Designing a minibinder against the ribonuclease P protein

The target is the protein component of ribonuclease P from Lactobacillus helveticus, an enzyme that trims precursor tRNAs. The site is an exposed strand and its neighbors in the sheet, bordered by helices and positively charged loops.

Target sequence: MRKSYRVKSEKDFQQVFESGNSVANRAFVIYKVEKPENKHFRVGISVGKKVGHTAVARNRLKRYIRAVIDEEKLEIDPQVDFLIITRPYARNFDMVKVRKNLLHALALAHIIEEMPDEVEEN

Starting 80-residue binder: DEDFRKRRNFARALARLGGAEVRESPDDEDDDSSWFEVTNVDLENPRIRRIKKAFDRFMREGPDAYYNEVFGPDGELKEQ

This is the structural model for those sequences.
């Protein structure tokens, strides 16, 4: 994920927290702020020590989250800055669980559109 | 899950005080898909602003101290 897509400074991180809009499921909290002048979205990812006891575990979860964002890059609202805060429920999630729970939270936050259920084919 | 329950209790407190709009998933018996959404927080109200600050810090940092700033041991809002 390019650095231009990242919420970088503590000040920018805090601004998104203070927006007042948030969505939570058991695994993730999403904060967002509307940025009408953005040319593309920016995302901040937090995985705390309660979620992963080692740096290896925390970095693995960060990699999974970044992979989901990269997969959805064209569907994500370009006019937002948002934060993905990982909660202890996501400890030891594999990529399948990260994708399912994160997409659920992002759709609830209106960062992506809800997808209709795919038609069962053959 | 104590973490999700405390997060939801913060959201519900904001709504009961008329300081935010909160939407929640339907009541389900077992529920990895439970969620809530907080919008339109009334940051002009000092009590709402205080609770929202504690909520955000709890979301980010997670210490029970931020929850306990707002709630007593029985989960009821503290008087100001």
């Amino acid at each position: 994920m390019r650095k231009s897509y990242r919420v970088k400074s503590e000040k920018d991180f805090q601004q998104v927290f203070e927006s007042g809009n948030s969505v939570a499921n058991r695994a993730f909290v999403i904060y967002k702020v509307e940025k009408p002048e953005n040319k593309h979205f920016r995302v901040g990812i937090s995985v705390g020590k309660k979620v992963g006891h080692t740096a290896v575990a925390r970095n693995r979860l960060k990699r999974y989250i970044r992979a989901v964002i990269d997969e959805e890059k064209l569907e994500i609202d370009p006019q937002v800055d948002f934060l993905i805060i990982t909660r202890p429920y996501a400890r030891n999630f594999d990529m399948v669980k990260v994708r399912k729970n994160l997409l659920h939270a992002l759709a609830l936050a209106h960062i992506i559109e809800e997808m209709p259920d795919e038609v069962e084919e053959n | 899950d104590e973490d999700f329950r405390k997060r939801r209790n913060f959201a519900r407190a904001l709504a009961r005080l008329g300081g935010a709009e909160v939407r929640e998933s339907p009541d389900d018996e077992d529920d990895d898909s439970s969620w809530f959404e907080v919008t339109n927080v009334d940051l002009e109200n000092p009590r709402i602003r205080r609770i929202k600050k504690a909520f955000d810090r709890f979301m980010r940092e997670g210490p029970d101290a931020y929850y306990n700033e707002v709630f007593g041991p029985d989960g009821e809002l503290k008087e100001q």

Initially, binder Phe36 and Val38 pair their backbones with target Ala24 and Ser22. Nearby, binder Trp35 rests against target Asn25, His104 and Leu108. The binder's first helix meets target Asn25, Arg26 and Arg87, while its second covers target Phe17, Val29 and Tyr31.

All structures and outcomes here are model predictions, untested by experiment. Each trial makes substitutions in the parent, the best binder so far, and is compared with it.

1. Aspartate 3 goes to tryptophan, arginine 7 to glutamine, phenylalanine 36 to methionine and methionine 59 to tryptophan. The design ranks worse and is dropped. Binder Trp59 reaches additional residues, target Ala24 and Ser22, and binder Gln7 hydrogen-bonds to target Arg87. However, the binder shifts, position 3 loses its salt bridge, and positions 4 and 7 let go of target Asn25 and Arg26. These losses may outweigh the extra packing.

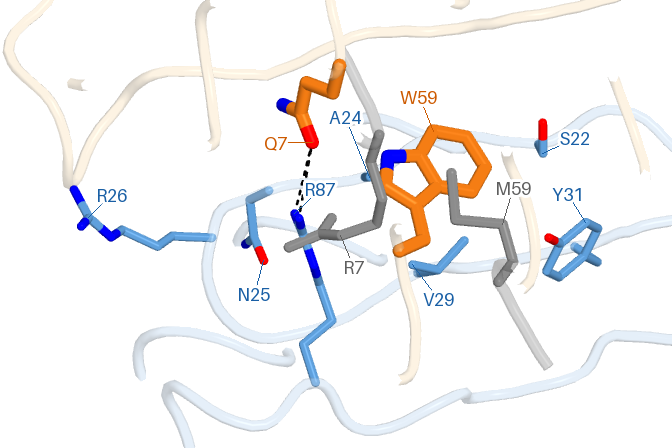
Methionine 59 to tryptophan and arginine 7 to glutamine near target Ala24, Tyr31 and Arg87, with old side chains gray, new ones orange and target residues blue. In every panel, a dashed line is a polar contact in that particular model; the description keeps to bonds found in a majority of the models.

2. Alanine 15 to glycine is paired with aspartate 32 to glutamate. The modelled interaction gets much weaker, so the parent stays. Binder Glu32 keeps the hydrogen bond to target Tyr89, but binder Phe4 leaves target Asn25 and Arg26. Position 15 makes no lasting contact, although a flexible glycine there could destabilize the first helix.

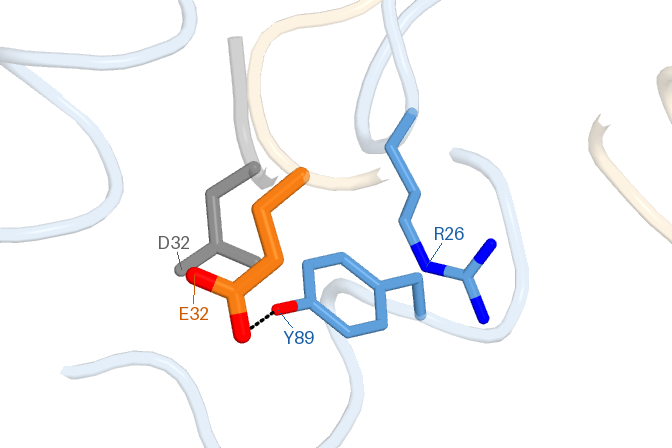
Aspartate 32 to glutamate beside target Arg26 and Tyr89.

3. The substitutions are glutamate 37 to arginine, threonine 39 to arginine, glycine 62 to threonine and aspartate 64 to glutamate. This design ranks better and becomes the parent. Binder Arg37 and Arg39 preserve the packing against target Val23 and Asn21, while adding hydrogen bonds to the target's Leu108 backbone and His110, respectively. Arginine plausibly suits this strand because its stem can pack while its tip reaches distant acceptors. Binder Thr62 also hydrogen-bonds to target Arg87, and binder Glu64 stays off the interface, so the credit cannot go to one substitution.

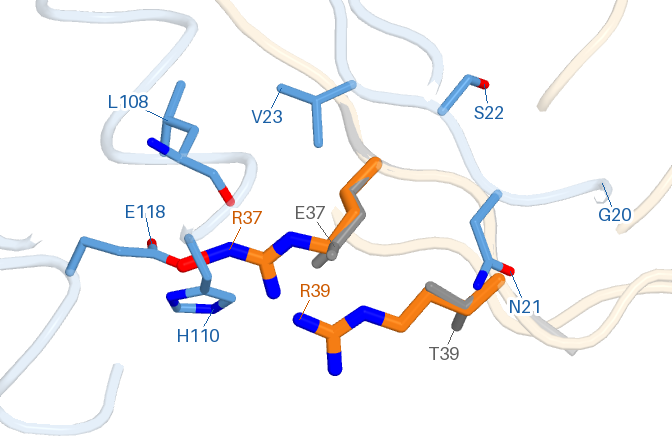
Glutamate 37 and threonine 39 to arginine, with target Asn21, Val23, Leu108 and His110.

4. Aspartate 56 changes to valine and phenylalanine 58 to threonine. The calculation strongly disfavors the pair, which is discarded, and finds no reliable binding position. In the parent, binder Asp56 lies against target Phe17 and hydrogen-bonds to target Tyr31, a bond valine's side chain cannot make. Binder Phe58 only grazes the target, so its ring may instead support the binder's fold.

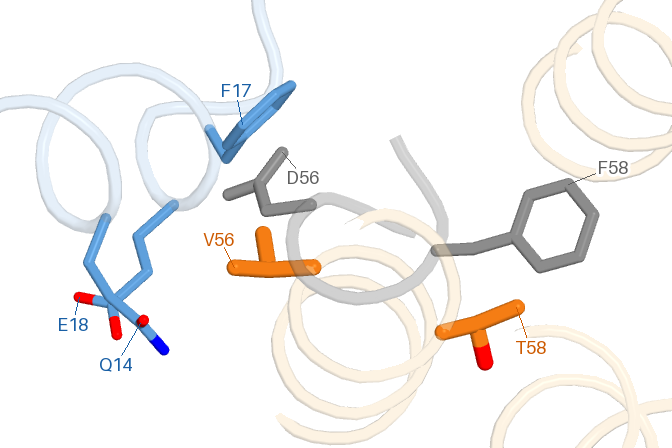
Aspartate 56 to valine and phenylalanine 58 to threonine, with the parent overlaid on the variant's pose near target Gln14, Phe17 and Glu18.

5. This trial takes aspartate 31 to phenylalanine, phenylalanine 36 to methionine, valine 41 to methionine and aspartate 56 to leucine. The predicted effect is strongly negative, and none is kept. The binder's placement is too uncertain for new contacts to be read. Position 56 again gives up its polar group, while the other substitutions may disturb the paired strand and its flanking loops, which meet target Gly20, Ala24 and Arg26 in the parent.

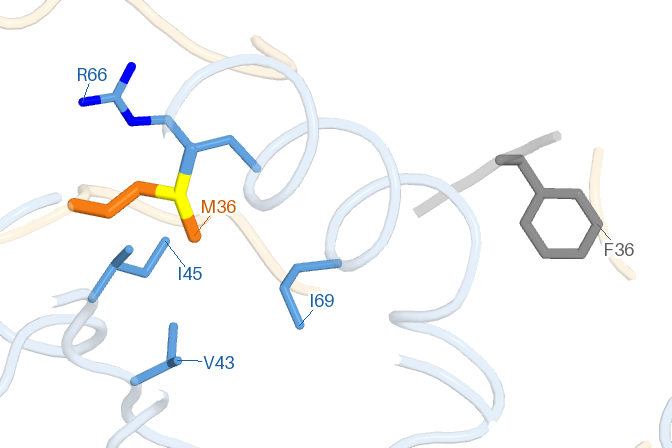
Phenylalanine 36 to methionine, with the parent overlaid on the variant's pose near target Val43, Ile45, Arg66 and Ile69.

6. Phenylalanine 4 goes to leucine, arginine 7 to lysine, aspartate 30 to proline and tryptophan 35 to leucine. The variant ranks far worse and is rejected, with no trustworthy arrangement of the complex. The parent's Phe4 and Trp35 both lean on target Asn25, and the smaller leucines may cover that surface poorly. The lysine and proline could also contribute.

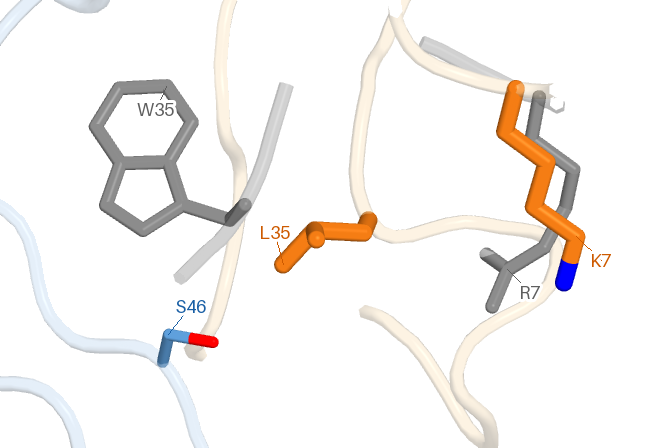
Arginine 7 to lysine and tryptophan 35 to leucine, with the parent overlaid on the variant's pose and target Ser46 drawn.

7. Here we change arginine 7 to aspartate, aspartate 28 to tyrosine, valine 38 to threonine and arginine 60 to histidine. The ranking hardly moves, and the parent stands. Binder Asp7 forms a salt bridge with target Arg87, but binder Asp3 loses its own. Binder His60 trades a salt bridge with target Glu10 for contacts with target Ser46 and Ile85, and binder Thr38 keeps the strand pairing. Gains and losses appear to cancel.

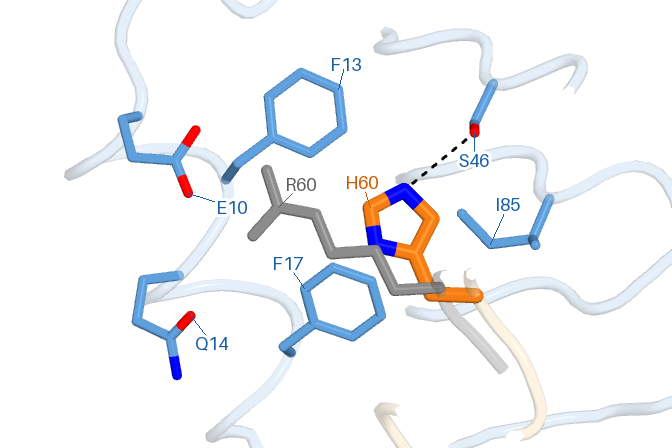
Arginine 60 to histidine among target Glu10, Phe17, Ser46 and Ile85.

8. Arginine 7 to methionine comes with serine 34 to alanine. The modelled interaction gets slightly stronger, and both are carried forward. Binder Met7 gives up hydrogen bonds to the target backbone but still packs against target Val29 and Arg87, now without bringing two positive charges together. That relief may help, as may a new salt bridge from binder Asp32 to target Arg26. Position 34 remains at the fringe of the interface.

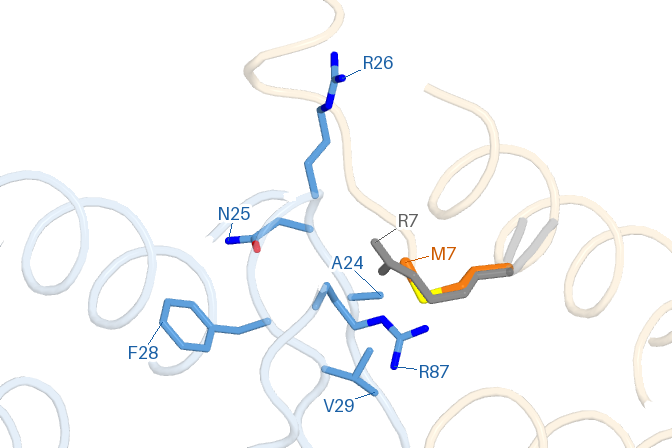
Arginine 7 to methionine beside target Asn25, Arg26, Val29 and Arg87.

9. Lysine 6 goes to arginine, aspartate 32 to glutamate, asparagine 40 to glycine and arginine 60 to leucine. The predicted effect is roughly neutral, leaving the parent in place. Binder Gly40 makes a backbone hydrogen bond with target Gly20, and binder Leu60 stays on target Phe17. Positions 32 and 60 lose their salt bridges, which suggests that these are dispensable or readily compensated.

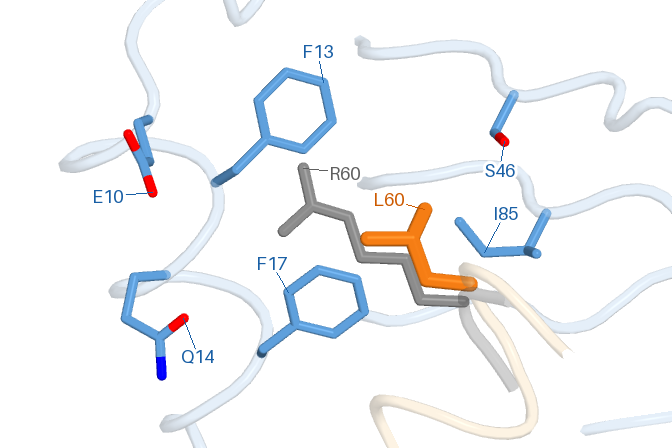
Arginine 60 to leucine near target Glu10, Phe13 and Phe17.

10. The substitutions are aspartate 1 to phenylalanine, alanine 34 to leucine, phenylalanine 36 to tryptophan and lysine 52 to valine. They are heavily disfavored by the calculation and set aside. Binder Phe1 and Trp36 add packing against target Arg26 and Ser22, respectively. Yet position 52 loses its hydrogen bond to the target's Phe17 backbone, binder Trp35 leaves target His104, and binder Asp56 no longer rests on target Tyr31. The added bulk may unsettle contacts that already fit.

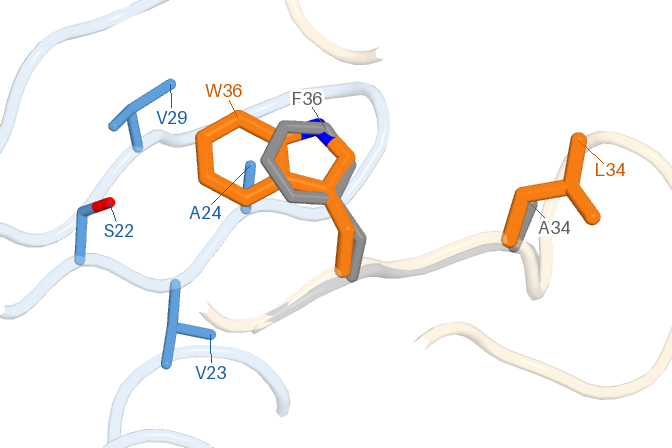
Phenylalanine 36 to tryptophan and alanine 34 to leucine, with target Ser22, Val23, Ala24 and Val29.

11. Aspartate 1 changes to tyrosine, phenylalanine 4 to tryptophan, tryptophan 35 to lysine and aspartate 56 to tyrosine. The result ranks far worse than the parent, which is retained, and the model cannot place it reliably. Lysine is probably a poor replacement for a broad ring against target His104 and Leu108, and tyrosine may crowd target Phe17 and Tyr31. Neither explanation is tested alone.

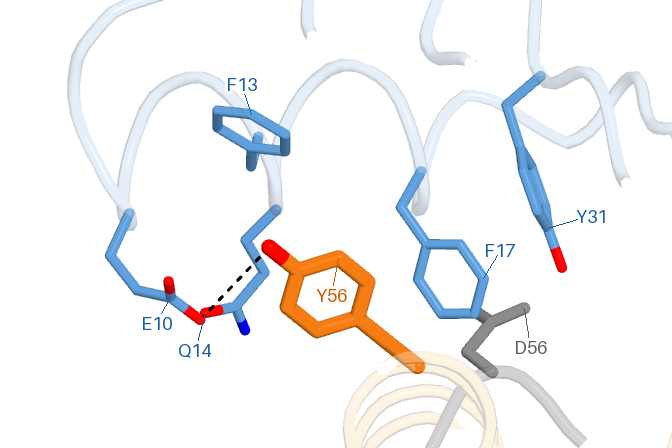
Aspartate 56 to tyrosine with target Phe13, Phe17 and Tyr31.

12. Aspartate 32 to glutamate is combined with methionine 59 to glutamine. The modelled interaction is about as strong as before, so the parent remains. Binder Gln59 preserves methionine's packing against target Val29 and Tyr31, and its amide adds a hydrogen bond to that tyrosine. Position 32 switches its salt bridge from target Arg26 to Lys100 and loses its bond to target Tyr89, perhaps offsetting any gain.

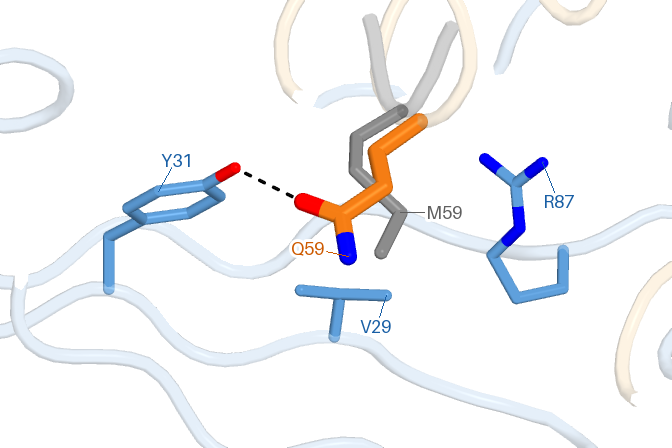
Methionine 59 to glutamine beside target Val29, Tyr31 and Arg87.

13. This trial takes aspartate 3 to glutamate, alanine 34 to isoleucine, aspartate 56 to phenylalanine and methionine 59 to tyrosine. The predicted effect is large and negative, and the variant is dropped. No dependable complex emerges. In the parent, binder positions 56 and 59 both touch target Tyr31, so two aromatic rings a helical turn apart may overfill this space.

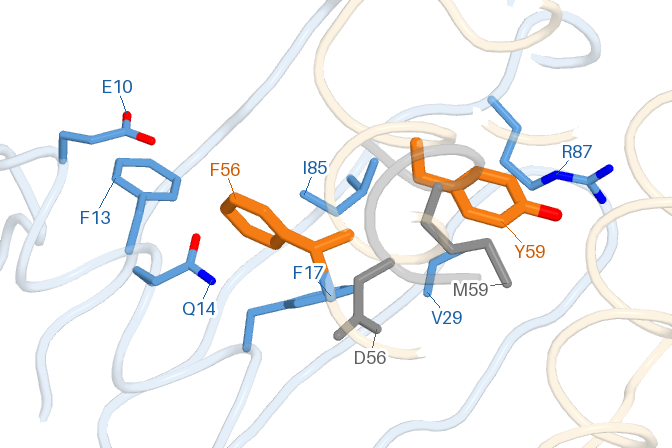
Aspartate 56 to phenylalanine and methionine 59 to tyrosine, with target Phe17, Val29, Ile85 and Arg87.

14. Aspartate 31 goes to glutamate, alanine 34 to tryptophan, phenylalanine 58 to glutamine and arginine 60 to tyrosine. The modelled interaction gets far weaker, and the parent is kept. Binder Trp34 settles on target Asn25 and Arg26, but binder Phe4 loses that asparagine. Binder Tyr60 meets target Phe13 and Phe17 without the old salt bridge. These exchanges hardly explain so large a drop. As in trial 4, replacing binder Phe58 may damage the fold.

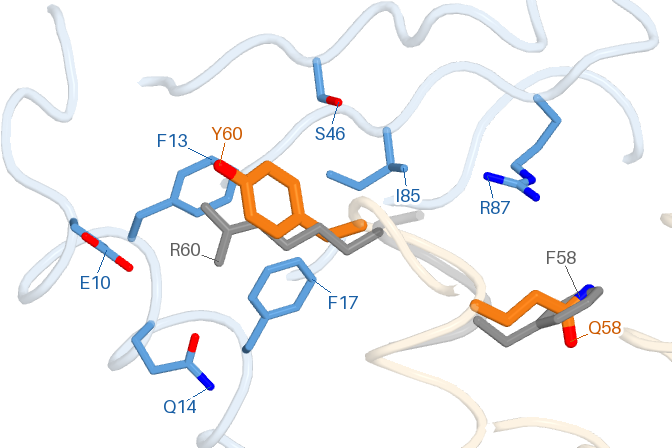
Arginine 60 to tyrosine and phenylalanine 58 to glutamine, with target Glu10, Phe13, Phe17 and Arg87.

15. Aspartate 32 changes to glutamate, methionine 59 to glutamine, arginine 60 to leucine and asparagine 68 to arginine. The calculation slightly favors this set, and it is adopted. Binder Gln59 hydrogen-bonds to target Tyr31, while binder Leu60 exchanges a salt bridge for hydrophobic packing across target Phe17 and Ile85. Binder Phe4 also gains target Ala24 and Arg87, whereas binder Glu32 and Arg68 make little or no contact. The first three substitutions appear in neutral trials 9 or 12, so the small gain may depend on the combination.

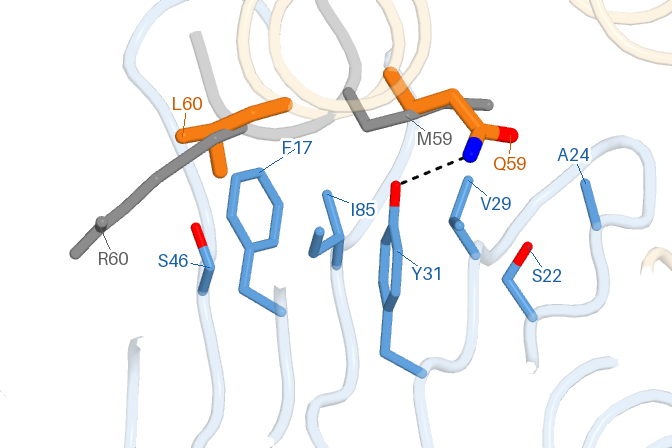
Methionine 59 to glutamine and arginine 60 to leucine against target Phe17, Val29, Tyr31 and Ile85.

The best design is that of trial 15, which also inherits the substitutions of trials 3 and 8. It ranks far better than the start, and its interface is predicted with confidence.

Final sequence: DEDFRKMRNFARALARLGGAEVRESPDDEDDESAWFRVRNVDLENPRIRRIKKAFDRFQLETPEAYYREVFGPDGELKEQ

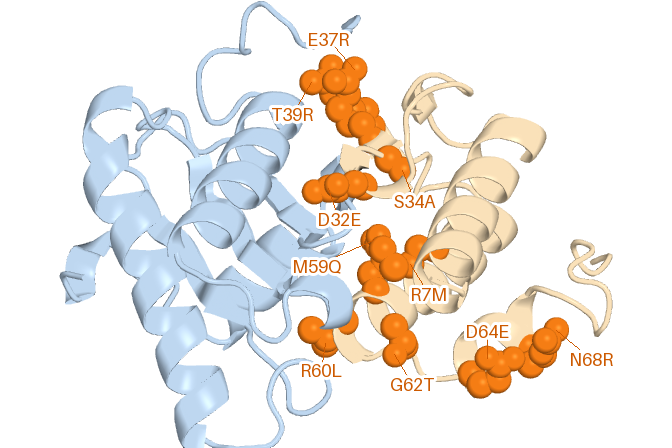
The final complex, with the target pale blue, the binder pale orange and side chains that differ from the start as orange spheres.

For this target, the predictions favor a binder strand whose backbone at positions 36 and 38 pairs with target Ala24 and Ser22, with long hydrogen-bond donors at 37 and 39 reaching target Leu108 and His110. They favor aromatic binder residues Phe4 and Trp35 around target Asn25 and, more tentatively, an uncharged methionine at 7 beside target Arg87. On the second helix, the preferred set is small, polar Asp56 and slender Gln59, both bonding to target Tyr31, with a leucine at 60 covering target Phe17 and Ile85.

The predictions disfavor hydrophobic or aromatic replacements for binder Asp56, bulky residues at 34, and replacing binder Phe4, Trp35, Phe36 or Phe58. Every trial combines substitutions, so these are inferences from patterns. The most persistent is at binder position 56, where every variant lacking the aspartate also lacks a reliable modelled complex.